Q: The target is a bacterial HicB-like antitoxin domain-containing protein: MFYTIKAMIYQGEESGFVAECVELPVVTQGATLDDVIRNLREALALHLEGEDLQALGFVARPPISVNFEMEPIYA

The starting nanobody is: EVQLVESGGGLVQPGGSLTLSCAASGFTFSDYRMAWYRQAPGKKRELVAYILENGSASYMKSVKGRFTISRDNAKNSVYLQMNSLRAEDTAVYYCAARLFGQRLHYWGQGTLVTVSS

Computed backbone of the complex, before any changes:
């Protein structure tokens, strides 16, 4: 039973950010952190249109749990 | 050493069909998530279809119901079946591969799809 939809945000390959879900086939990108979060919510809404989350092993209305990974400054 | 080689692009009439293939080498294909992206002239590269290691897939809104992504782990290949093609589907299509949690993608060189009457 999944209580949350899990996603991870990383810095993008060239610039910006990527958001990717662990259990669902959803990935998106954005130029800023605000953009990628908005795009993730929209992409999830699109993917889940017509889907039964409980059949996929989730609770009925799970929140999105996001882990944000960023690189510190190294010498 | 890593290679993604797309093929199957070409010129097709509206309403037609086309199958893109992407052959992968140089990594453990079955561990990677695979995607098709496209880029039309003057536009940003956009995600078209995405497929997990286990075959679960998703699609951008404008292609859902028309395009199907699939993978064959025995052949280290990912495919995009494109049906009911429209002029707005004209773009260079790129195969991409990434491990979950890894920042970097592997990218193919792209294959051109032109939908024109």
């Amino acid at each position: 039973m999944f209580y949350t939809i899990k996603a991870m945000i990383y810095q993008g390959e060239e610039s910006g950010f990527v958001a990717e879900c662990v259990e669902l086939p959803v990935v998106t990108q954005g130029a800023t952190l605000d953009d990628v979060i908005r795009n993730l919510r929209e992409a999830l809404a699109l993917h889940l249109e017509g889907e039964d989350l409980q059949a996929l092993g989730f609770v009925a209305r799970p929140p999105i749990s996001v882990n944000f990974e960023m690189e510190p400054i190294y010498a | 050493e890593v290679q993604l080689v797309e093929s199957g692009g070409g010129l097709v009439q509206p309403g037609g069909s086309l199958t893109l293939s992407c052959a992968a080498s140089g990594f453990t294909f079955s561990d990677y998530r695979m995607a098709w992206y496209r880029q039309a002239p003057g536009k940003k590269r956009e995600l078209v279809a995405y497929i997990l290691e286990n075959g679960s897939a998703s699609y951008m809104k404008s292609v859902k119901g028309r395009f199907t992504i699939s993978r064959d782990n025995a052949k280290n290949s990912v495919y995009l079946q494109m049906n009911s093609l429209r002029a707005e589907d004209t773009a260079v299509y790129y195969c991409a591969a990434r491990l979950f949690g890894q920042r970097l993608h592997y990218w193919g060189q792209g294959t051109l799809v032109t939908v024109s009457s």

A: Every structure and binding effect described here is computed rather than measured.

Q: What does F100Y do to the binder?

A: It gives a predicted loss. Phe100 in CDR3 rests against the target's Met8, Glu20 and Val22, and with tyrosine no reliable pose emerges. The added hydroxyl may suit this partly greasy patch poorly.

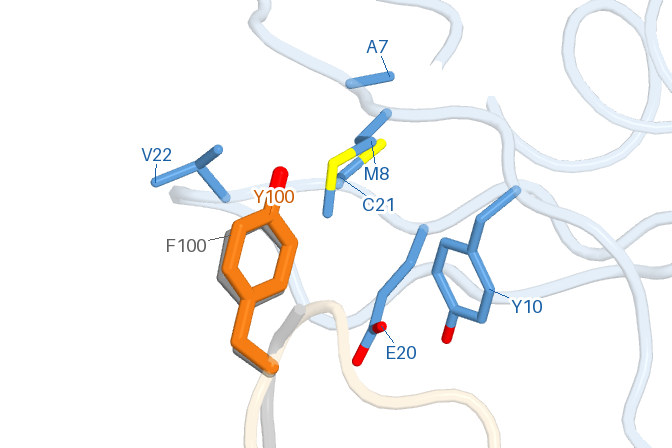
F100Y beside target Met8, Glu20 and Val22, with the old side chain gray, the new one orange and target residues blue. These views use one predicted model apiece and draw its polar contacts as dashes; only those that persist from model to model count as bonds in the text.

Q: And H105R?

A: Predicted binding is about unchanged, so the start remains the best design so far. His105 in CDR3 hydrogen-bonds through its backbone to target Glu13, which arginine only grazes. A new salt bridge between binder Arg103 and target Glu71 may compensate.

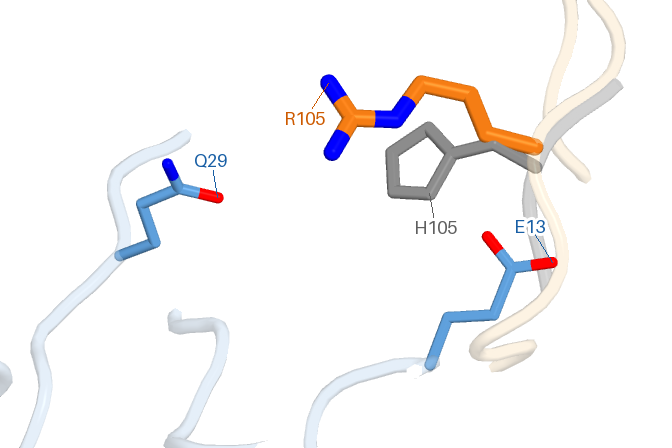
H105R with target Glu13 and Gln29.

Q: What about S56E, A57M and F100R together?

A: This candidate is expected to be a weaker binder. In CDR2, Ser56 lies against target Pro25 and Ala57 hardly reaches the target. The variant cannot be placed confidently; putting a charge in place of Phe100's ring is one possible cause.

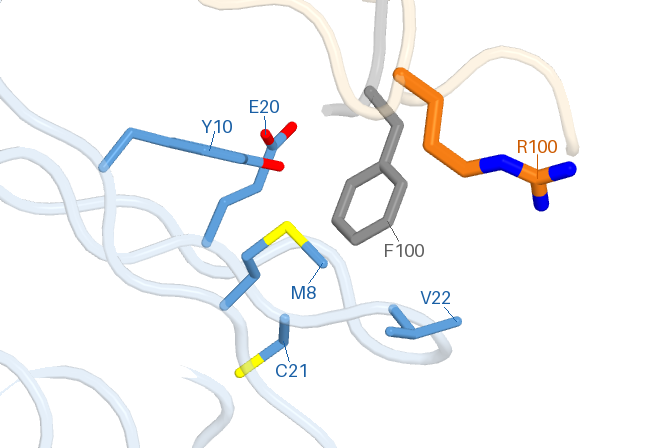
F100R laid onto the earlier design's pose, near target Met8, Glu20 and Val22.

Q: How do Y50L, S56R and H105Y fare?

A: They bring a predicted gain, and all are carried forward. In CDR2, Leu50 keeps tyrosine's contact with target Pro25 but gives up Val27 and a hydrogen bond to Glu20. The long Arg56 still meets Pro25 and adds hydrogen bonds to the target backbone at Glu23 and Leu56. Binder Tyr105 and Leu104 let go of target Glu13. The new bonds may outweigh these losses, though no swap can be credited alone.

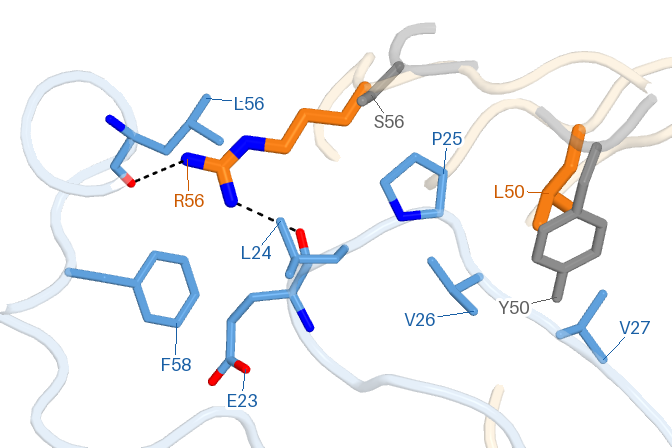
Y50L and S56R with target Glu23, Pro25, Val27 and Leu56.

Q: What follows from R33E on that design?

A: A large predicted loss. Arg33 in CDR1 forms a salt bridge with target Glu20 and hydrogen-bonds to the backbone of Cys21 and Val22. Glutamate yields no dependable pose, probably because it repels Glu20 and cannot donate those bonds.

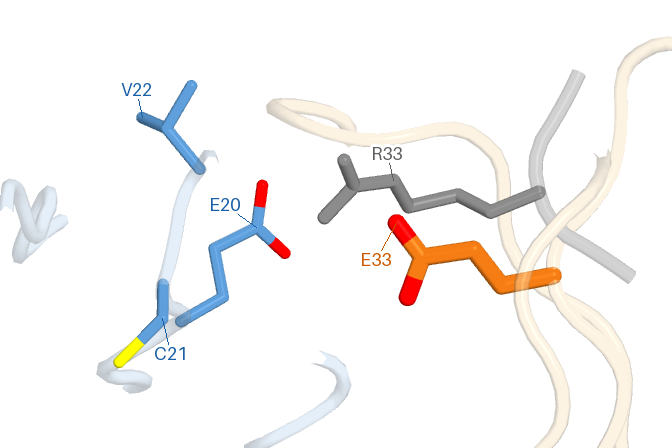
R33E with target Glu20, Cys21 and Val22.

Q: And L52V?

A: The result is expected to be a much weaker binder. Leu52 in CDR2 covers target Glu23, Leu24 and Pro25. Valine is also hydrophobic but may be too short to span them, and the modelled complex becomes uncertain.

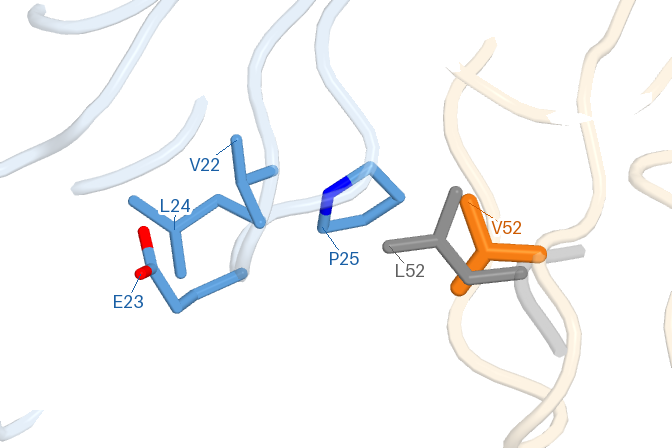
L52V with target Glu23, Leu24 and Pro25.

Q: What happens with L50D and S58E?

A: The predicted loss is large, with no trustworthy pose. Binder Leu50 and Ser58 both touch target Pro25, and Ser58 hydrogen-bonds to its backbone. Burying carboxylates beside that nonpolar ring is probably costly.

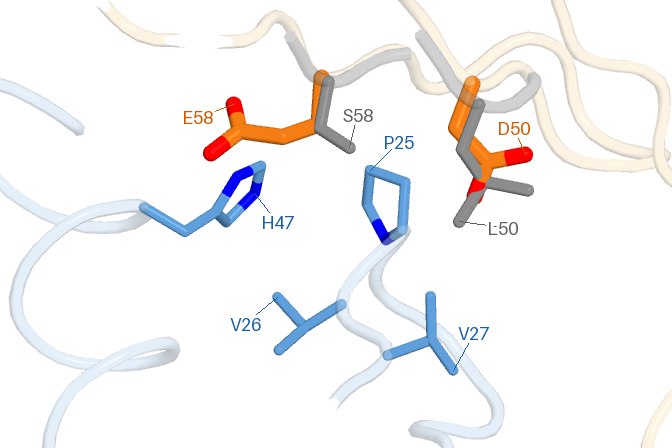
L50D and S58E with target Pro25, Val27 and His47.

Q: How about R98K?

A: A predicted gain makes this the best design so far. Arg98 in CDR3 has a salt bridge to target Glu20 and a hydrogen bond to Tyr10; lysine keeps only the bridge. That suggests the charge pairing matters more, but the contacts don't explain the improvement.

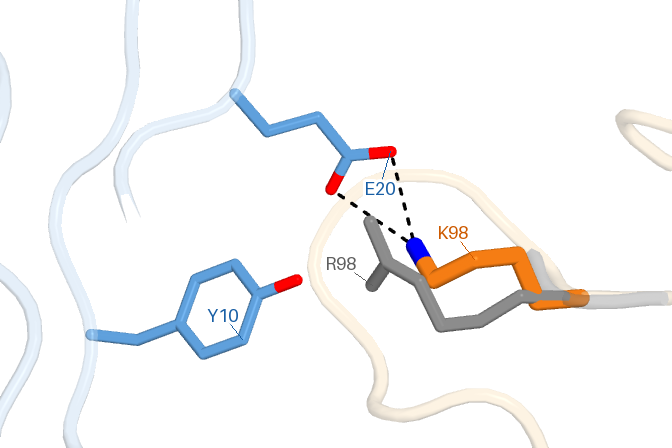
R98K with target Tyr10 and Glu20.

Q: What does L50I do?

A: It causes a large predicted loss. Leu50 sits against target Pro25, whereas isoleucine only skims Pro25 and Val27. The two are equal in size, so branching closer to the backbone may spoil the fit.

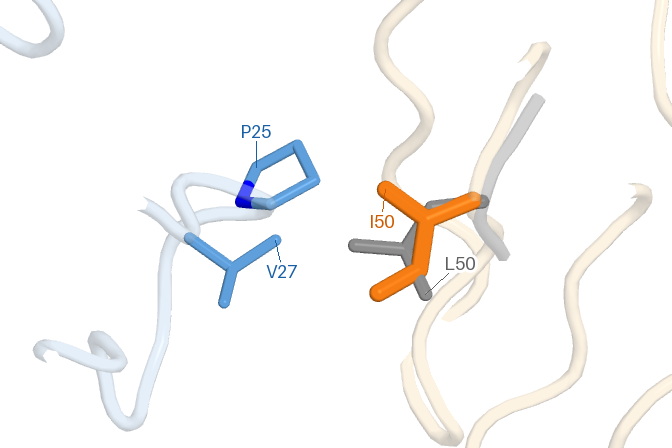
L50I with target Pro25 and Val27.

Q: And Q102S with L104K?

A: This candidate is expected to be a stronger binder, and both CDR3 swaps are kept. Before and after, position 102 just brushes target Tyr10 and position 104 has no lasting contact, so the interface offers no clear explanation.

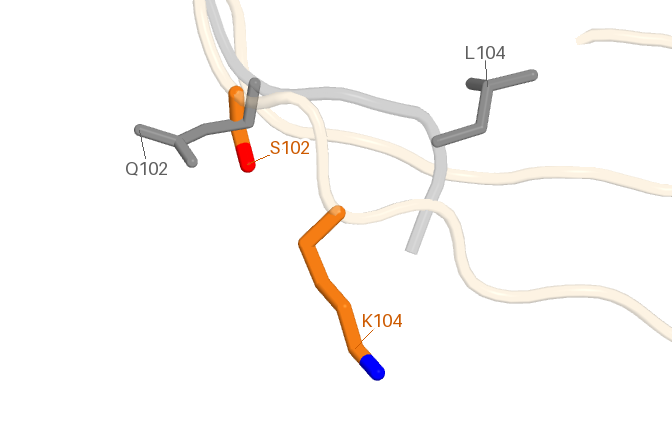
Q102S and L104K, with no target residue close enough to draw.

Q: What comes of L50W, S102W and R103S?

A: Together they give a large predicted loss. Trp50 still meets target Pro25 and Trp102 stays marginal to Tyr10, while position 103 in CDR3 trades Tyr10 for Glu13. Tryptophan's bulk or the lost Tyr10 contact could be responsible.

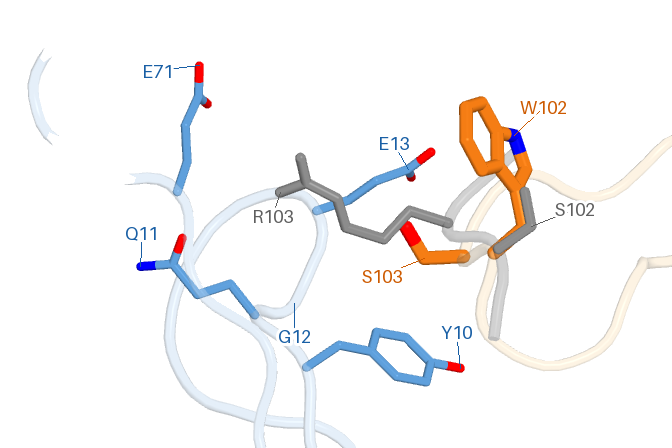
R103S and S102W with target Tyr10 and Glu13.

Q: What about F100Y paired with R103L?

A: A much weaker binder is expected. Tyr100 retains phenylalanine's contacts and adds a hydrogen bond to the backbone of target Met8, while Leu103 lies on target Tyr10 as arginine does. The contacts don't account for the drop, though F100Y alone is also unfavorable in the starting design.

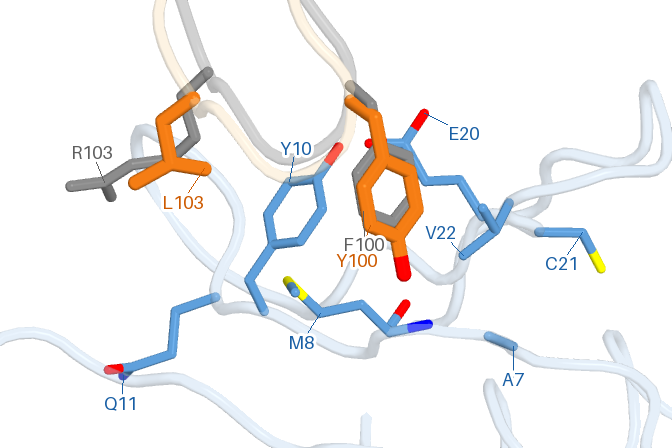
F100Y and R103L with target Met8, Tyr10, Glu20 and Val22.

Q: How do L50P, L52V and R103N turn out?

A: The predicted loss is again large. Pro50 shifts from target Pro25 to Val27, and Val52 keeps Pro25 but loses Glu23 and Leu24. Binder Asn54 and Arg56 lose their bonds to the target backbone at Glu23 and Leu56, respectively. Asn103 adds contacts along target Gln11 to Glu13, apparently too little to offset the loosened CDR2.

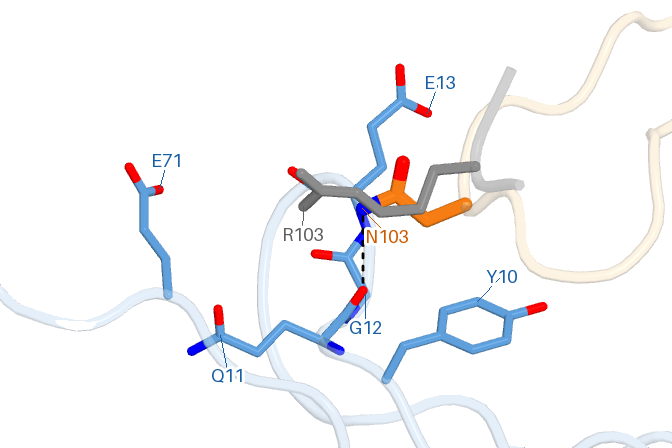
R103N with target Tyr10, Gln11, Gly12 and Glu13.

Q: And N54H, R56V and G101N?

A: This candidate is expected to be a far weaker binder, and its pose is unresolved. All three original residues make hydrogen bonds: Asn54 and Arg56 to the target backbone, and Gly101 in CDR3 through its own backbone to target Glu20. Valine's side chain cannot make such bonds, but any of the swaps may contribute.

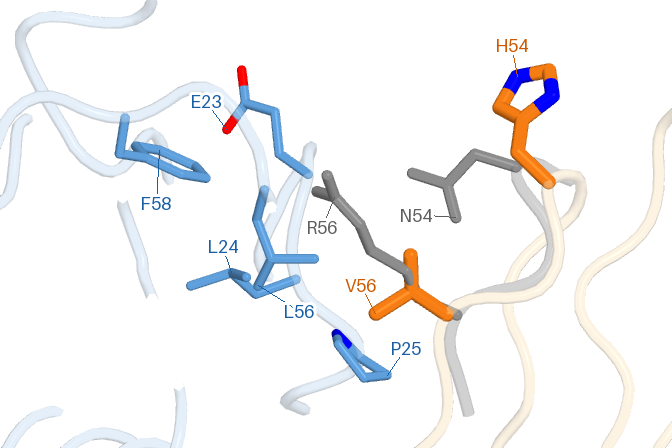
R56V and N54H with target Glu23, Pro25 and Leu56.

Q: What do L52V, R56Y and G101R give?

A: A large predicted loss. Val52 loses target Glu23 and Leu24, and Tyr56 touches Leu24 but lacks arginine's bond to Glu23. Arg101 keeps the backbone bond and adds contacts, including a salt bridge to target Glu69, yet binder Phe100 comes away from target Met8 and Cys21. The new contacts may displace more useful ones.

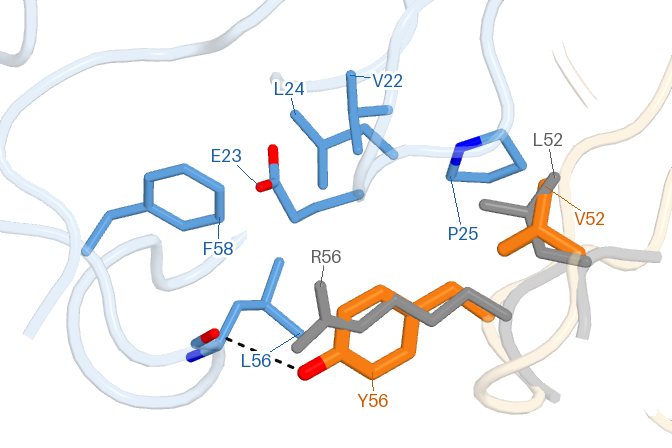
R56Y and L52V with target Glu23, Leu24, Pro25 and Leu56.

Q: What about R56Y with R103Q?

A: The pair is expected to make a much weaker binder. Tyr56 holds on to target Pro25 and Leu56 but misses the Glu23 backbone, while Gln103 keeps target Tyr10 and adds Glu13. Losing that backbone bond, or two positive charges near an acidic surface, may be the cause.

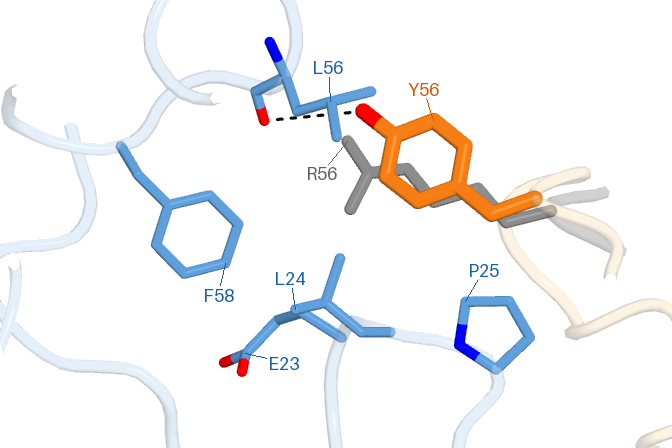
R56Y with target Glu23, Pro25 and Leu56.

Q: And S58L?

A: It produces a large predicted loss. Leucine still touches target Pro25 but loses serine's hydrogen bond to its backbone, and binder Leu52 slips off target Glu23. A small hydrogen-bond donor seems to fit better here.

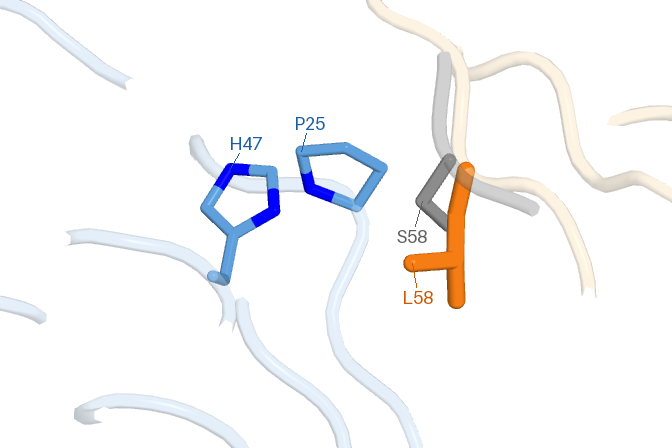
S58L with target Pro25 and His47.

Q: Which design comes out best overall?

A: The one carrying Y50L, S56R, R98K, Q102S, L104K and H105Y. It is expected to be a much stronger binder than the start, with a moderately confident modelled interface.

Its sequence is: EVQLVESGGGLVQPGGSLTLSCAASGFTFSDYRMAWYRQAPGKKRELVALILENGRASYMKSVKGRFTISRDNAKNSVYLQMNSLRAEDTAVYYCAAKLFGSRKYYWGQGTLVTVSS

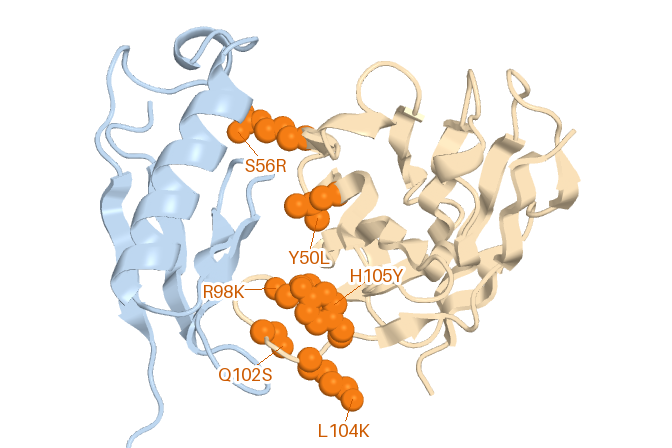
The final complex, with the target pale blue, the binder pale orange and side chains that differ from the start as orange spheres.

Q: What does this target want from a binder?

A: The predictions favor positive charge at target Glu20, supplied by binder Arg33 and Lys98, and Phe100's plain aromatic ring against target Met8 and Val22. Around target Pro25 they favor leucines at binder positions 50 and 52, with Asn54, Arg56 and Ser58 hydrogen-bonding to the target backbone. Binder Gly101 and Arg103 also seem worth keeping, although they, like positions 54 and 56, change only in combined swaps.

The predictions disfavor an acid at binder position 33 and probably near target Pro25. They also disfavor isoleucine at binder position 50, valine at 52, bulk at 58 and a hydroxyl on the ring at 100. Extra CDR3 contacts do not appear to make up for disturbing this core.